Side-chain choices in a minibinder for a yippee-like protein

The starting design is an 82-residue minibinder that rests its fourth and fifth helices against the target, Protein yippee-like from Saccharomycetales.

Target sequence: MAIGYSMYIERPVPDTTSAKNKYAKMAIYGCAHCKTHLSSSNYFMSDDYRGRTGAAYLMQKVINVMEGRRETRCMSTGRYVVCDIYCHTCKNLVGWKYLLSEKRDQEYKEGKYILELEPITECD

Starting design: GFAALFSGLTEEGKRKLINFLLRNPSVAEEIAKSPNGEIAAQARSLARLLRKFRRSRSRSRRRRYRRFIFQVMLFLADAFAN

The predicted pose of the binder on its target:
């Protein structure tokens, strides 16, 4: 099944007449070029990462991306099998996905994503 | 339990919890000793974010770090509830 549209990340509908609007400040991250939504602050794990272009975030979930070819990449914490991730709309490189970790203490990264900050922007 | 402290918090409760963690940096450090790799990693992320929050003078950066701190605390609370 081909899906030719981008998923849209919605902010929760605020209950603005009460003080219970805990999602009013959720940040939505999109591709800097085409603004396709890629993730949100609700999936943030850590900012202690760097990619090719500078600072990066570890994210629990990323959407609207295409996965590139699997490759082994050596990093300061060990070796990983990863695939680059690209905005599925404009094809810009936006980060990578961890597929396998060599070291057991790094296995929590498996299935998690790196979003590089340079190719993304906060939306709205 | 510990998880209940994180869920359902008002904005004031979140601020008080963050202030508690800022005054008690050993809490995140002790959690970071967990044998569970994800819990330990999230606790290290929490400690790093708390330091950045304390050092930041920018209102917008402090708001961003507070948002991230709360998100990481939700991960930890969920991990302890299970």

Both helices meet the target loop running from Ser41 to Asp48, which offers backbone hydrogen bonds, the nonpolar Phe44 and Met45, and the acidic Asp47 and Asp48. The fourth helix also reaches target Tyr108, and the fifth reaches Lys25, Tyr57 and Gln60. All structures, and each substitution's effect on binding, are computed rather than measured.

1. What happens on changing binder Arg48, which forms salt bridges with target Asp47 and Asp48, to Val? Prediction: The complex is expected to be greatly destabilized, and the binder cannot be placed reliably. A short, neutral valine presumably leaves the acidic pair without an important partner.

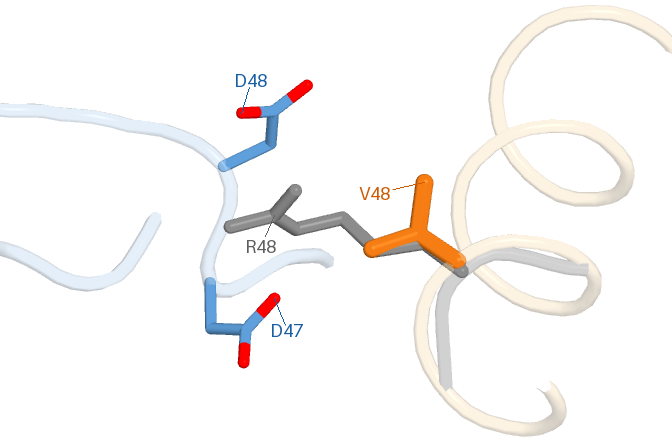
Arg48 to Val, laid onto the earlier pose, with the old side chain gray, the new one orange and target Asp47 and Asp48 blue. Only one of the repeated predictions is pictured each time, with dashes for its possible hydrogen bonds; some don't hold up in repeat predictions, and the text doesn't count them.

2. Binder Gln71 hydrogen bonds to the backbone of target Asn42. What does Gln71 to Ser do? Prediction: Binding is expected to stay about the same, and Gln71 is kept. Serine bonds to the backbone of target Ser41 and Asn42, which may compensate for its smaller size. Binder Arg67 also gains contact with target Ala27.

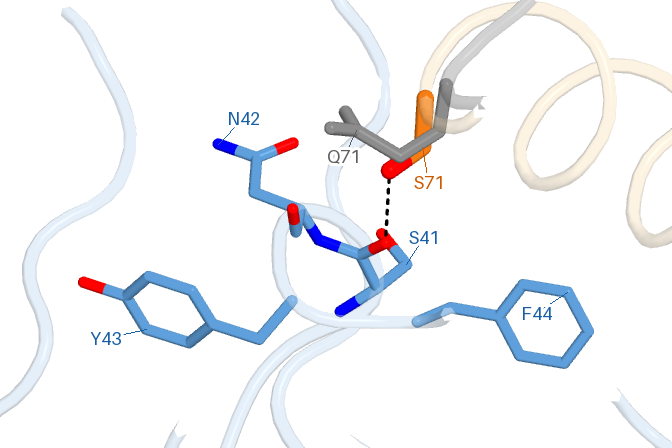
Gln71 to Ser, beside target Ser41, Asn42, Tyr43 and Phe44.

3. Binder Val72 rests against target Phe44. How does Val72 to Gly fare? Prediction: A far weaker binder is expected, with no dependable placement. Glycine removes the nonpolar side chain and probably loosens the fifth helix as well.

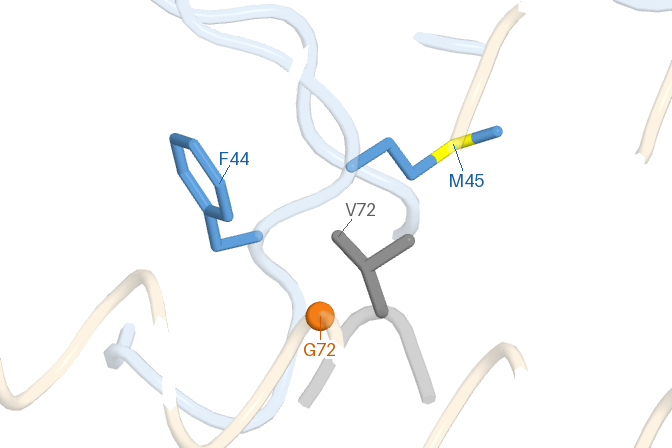
Val72 to Gly, near target Phe44 and Met45.

4. Binder Phe68 lies against target Phe44 and Tyr57. What follows from Phe68 to Val? Prediction: The variant is predicted to bind much worse, and its position is uncertain. Valine is likely too small to span both aromatic partners.

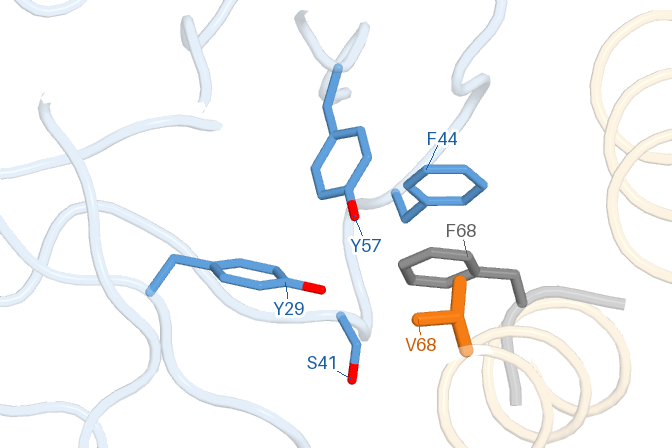
Phe68 to Val, among target Tyr29, Ser41, Phe44 and Tyr57.

5. What about binder Phe68 to Ile, facing the same two target rings? Prediction: This is expected to hurt badly, again leaving no trustworthy arrangement. Together with valine, it suggests that being hydrophobic is insufficient here, and that the ring's size or flat shape matters.

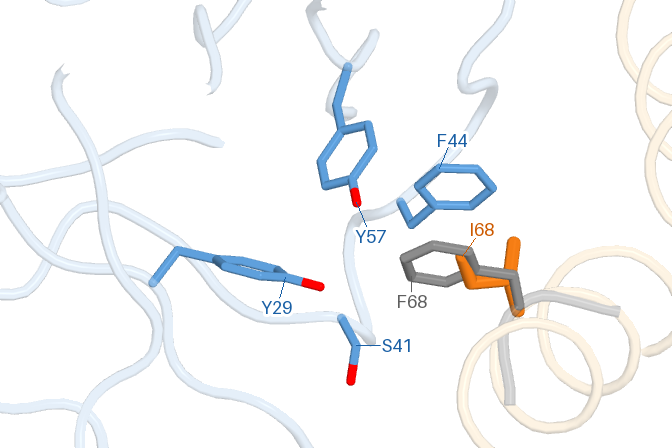
Phe68 to Ile, overlaid on the earlier pose near target Phe44 and Tyr57.

6. Binder Glu38, on the fourth helix, contacts target Tyr108. What is the effect of Glu38 to Gln? Prediction: The substitution is predicted to be very damaging, and no clear binding mode emerges. Glutamine keeps the shape while removing the charge, and the contacts do not explain so large a loss.

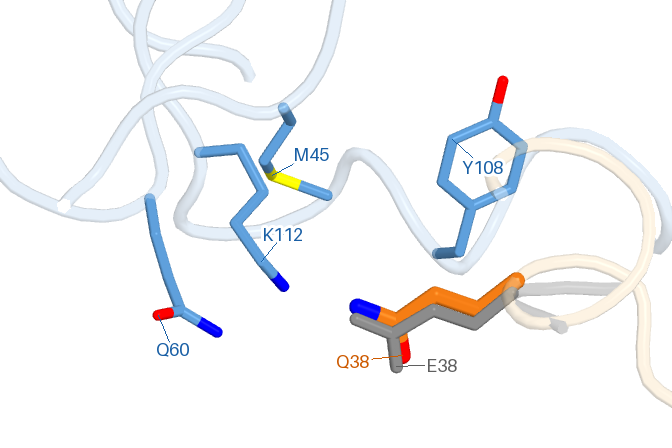
Glu38 to Gln, overlaid on the earlier pose with target Met45, Gln60, Tyr108 and Lys112.

7. How does binder Arg48 to Lys affect the pairing with target Asp47 and Asp48? Prediction: It is predicted to destabilize the complex severely, leaving the binder's placement unresolved. Lysine keeps the charge, so arginine's longer reach and forked hydrogen-bonding tip may be needed to engage both aspartates.

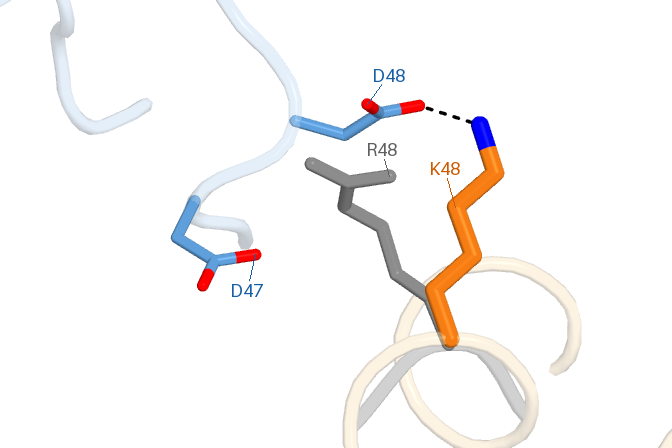
Arg48 to Lys, with target Asp47 and Asp48.

8. Binder Ala41, on the fourth helix, touches target Tyr108. What comes of Ala41 to Met? Prediction: A stronger binder is expected, and it becomes the best design so far. Methionine keeps that contact and reaches target Leu58, probably filling nonpolar space that alanine leaves open. Binder Arg67 also picks up target Ala27.

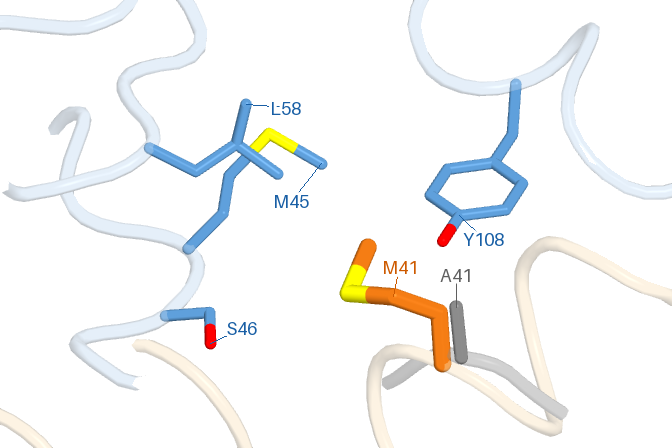
Ala41 to Met, among target Met45, Ser46, Leu58 and Tyr108.

9. Binder Arg64, on the fifth helix, only grazes target Tyr57. With Met41 in place, what does Arg64 to Trp do? Prediction: Much worse binding is predicted, without a reliable fit. The faint original contact does not explain this, though lost positive charge or added bulk could contribute.

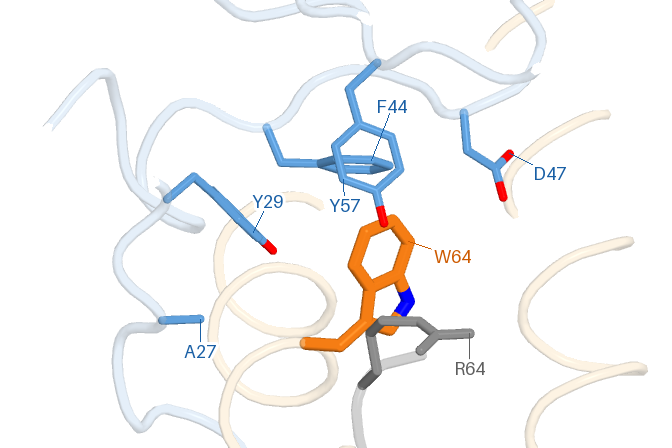
Arg64 to Trp, overlaid on the earlier pose near target Tyr29, Asp47 and Tyr57.

10. Binder Ser45 hydrogen bonds to the backbone of target Met45 and touches Ser46. How does Ser45 to Gln compare? Prediction: It is expected to hurt greatly, and the modelled complex is uncertain. The helix likely sits too close to the loop for a longer side chain to make that bond.

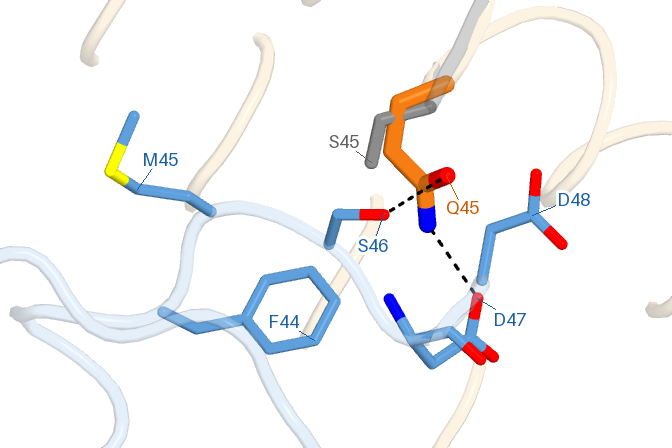
Ser45 to Gln, beside target residues Phe44 through Asp48.

11. What if binder Gln71, bonded to the backbone of target Asn42, changes to His? Prediction: This is predicted to be highly damaging, with no convincing placement. A rigid ring may be unable to reach the backbone as glutamine and serine do.

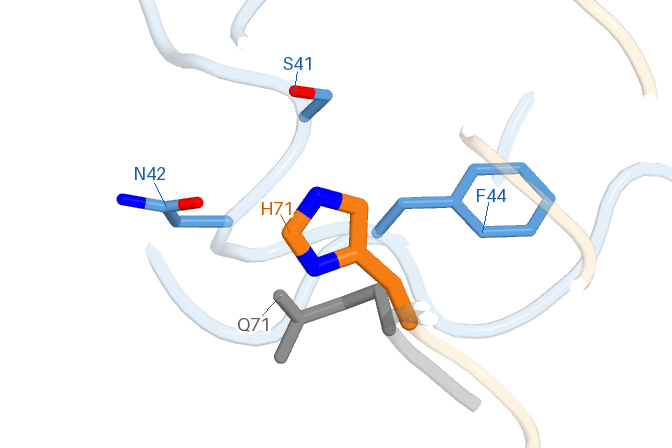
Gln71 to His, near target Ser41, Asn42 and Phe44.

12. In the best design so far, binder Glu38 just brushes target Tyr108. What does Glu38 to Leu bring? Prediction: It is predicted to stabilize the complex and is carried forward with Met41. Leucine settles against the tyrosine, whose ring plausibly suits a nonpolar neighbor better than glutamate or glutamine.

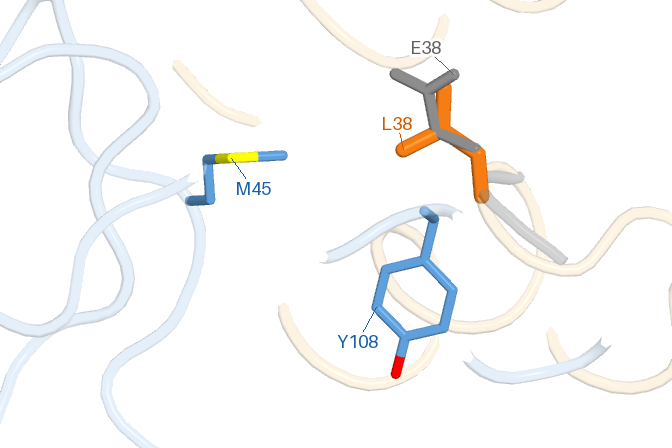
Glu38 to Leu, with target Met45 and Tyr108.

13. Binder Leu38 now leans on target Tyr108. How does Leu38 to Asp fare? Prediction: The variant is expected to be a far weaker binder and has no reliable position, so Leu38 stays. Short, charged aspartate probably covers the ring poorly and is costly to shield from water.

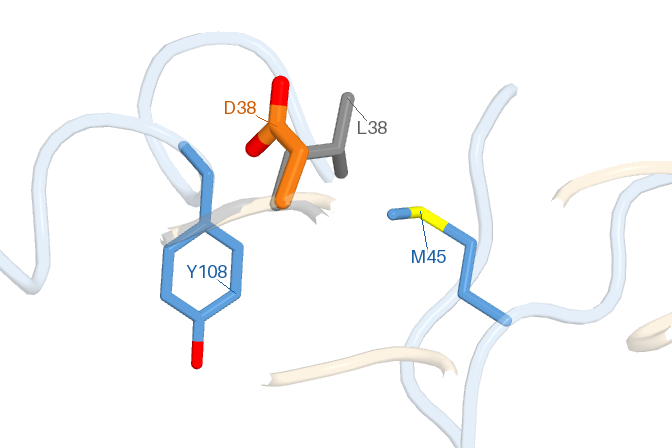
Leu38 to Asp, with target Met45 and Tyr108.

14. On the second helix, binder Arg15 touches target Tyr23. What follows from Arg15 to Asn? Prediction: The substitution is predicted to be tolerated, with little change, and Arg15 is retained. Asparagine makes no lasting contact with the target, suggesting that this peripheral interaction contributes little.

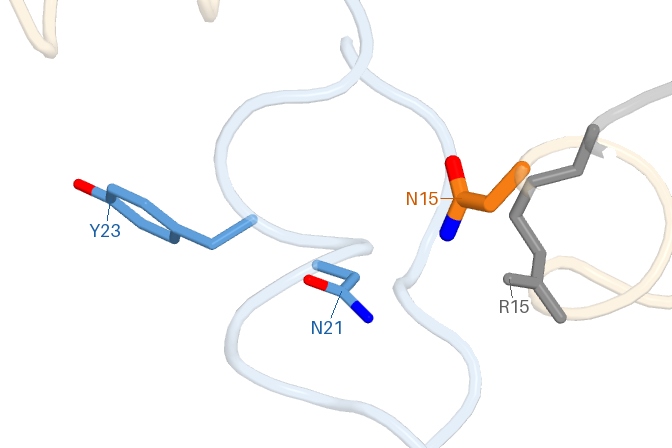
Arg15 to Asn, near target Asn21 and Tyr23.

15. Binder Gln71 still bonds to the backbone of target Asn42. What does Gln71 to His do now that Leu38 is present? Prediction: It is again predicted to bind much worse. This time histidine sits against target Ser41 and Asn42 and hydrogen bonds to the latter, but the backbone bond is gone. That particular bond seems to matter more than contact alone.

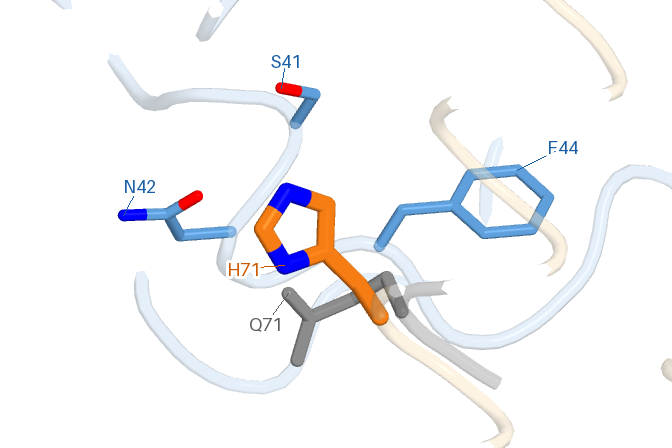
Gln71 to His, beside target Ser41, Asn42 and Phe44.

16. Binder Arg64 makes only glancing contact with target Tyr57. What is the effect of Arg64 to Glu? Prediction: The complex is expected to be strongly destabilized, and its arrangement is unclear. Both tryptophan and glutamate remove a positive charge, so longer-range attraction may be involved, although no salt bridge supports this.

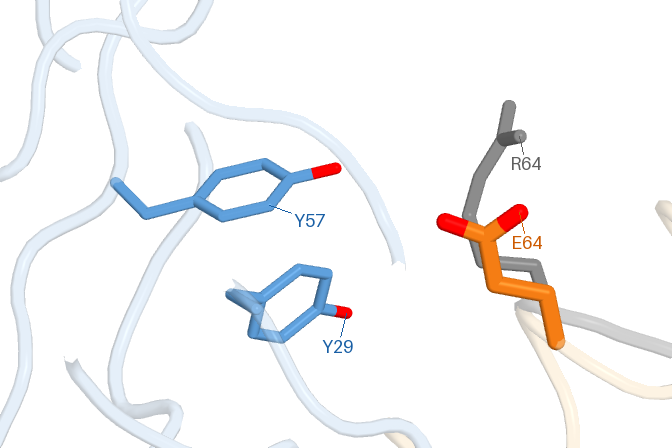
Arg64 to Glu, near target Tyr29 and Tyr57.

17. Binder Gln42, on the fourth helix, lies against target Met45. How does Gln42 to Leu compare? Prediction: It is expected to help, and joins Leu38 and Met41 in the best design so far. The partner remains target Met45, so the gain likely reflects a better match between nonpolar side chains.

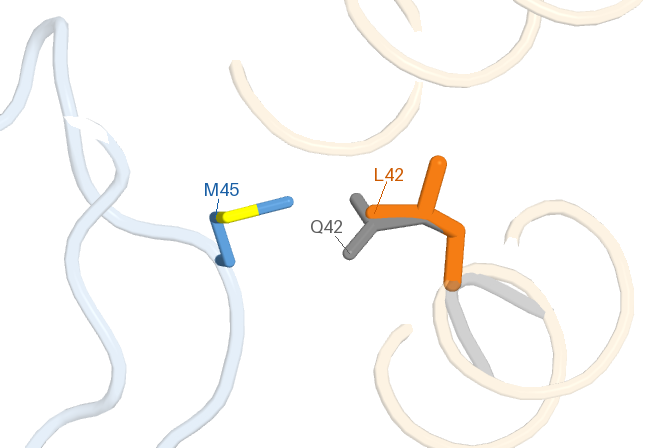
Gln42 to Leu, beside target Met45.

18. What happens when binder Gln71, with its bond to the backbone of target Asn42, changes to Met? Prediction: Far weaker binding is expected, with no credible placement, and Gln71 remains. Methionine has a similar length but lacks the amide, so it presumably cannot replace the hydrogen bond.

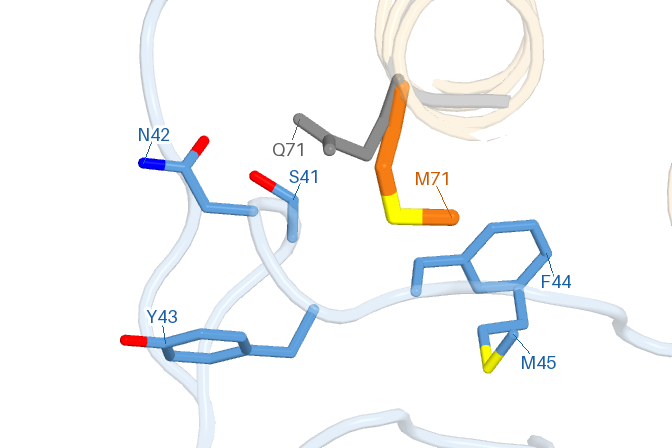
Gln71 to Met, overlaid on the earlier pose with target residues Ser41 through Met45.

The best design overall combines Glu38 to Leu, Ala41 to Met and Gln42 to Leu. It is predicted to bind far better than the starting design, and its interface is modelled with confidence.

Final design: GFAALFSGLTEEGKRKLINFLLRNPSVAEEIAKSPNGLIAMLARSLARLLRKFRRSRSRSRRRRYRRFIFQVMLFLADAFAN

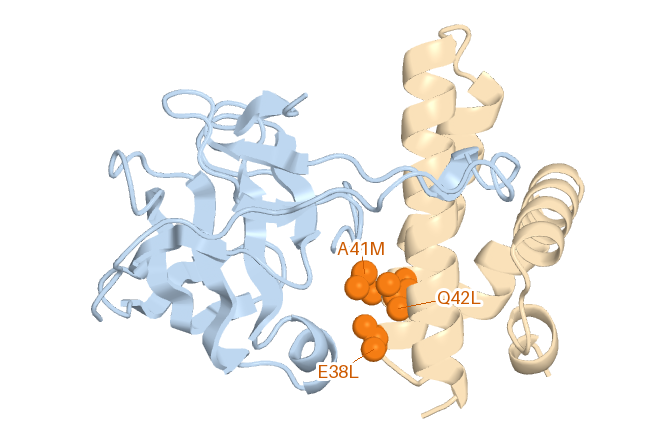
The final complex, with the target pale blue, the binder pale orange and the side chains that differ from the start as orange spheres.

Against this target, the predictions favor a nonpolar patch on the binder's fourth helix, with Leu38, Met41 and Leu42 together covering target Met45, Leu58 and Tyr108. On the fifth helix, they favor aromatic Phe68 against target Phe44 and Tyr57, supported by Val72 against Phe44.

The preferred polar residues are a small Ser45 bonded to the target backbone, Arg48 paired with target Asp47 and Asp48, and glutamine or serine at binder position 71 bonded to the backbone of target Asn42. Binder Arg64 is also favored, for less evident reasons, while Arg15 appears replaceable. Binder Leu49, Lys52, Arg67 and Phe75 contact the target too, but are untested.

The predictions argue against aspartate or glutamine at binder position 38, glutamine at 45 and glycine at 72. They also discourage swaps that keep only a residue's broad character, such as lysine for Arg48, isoleucine for Phe68 or histidine for Gln71.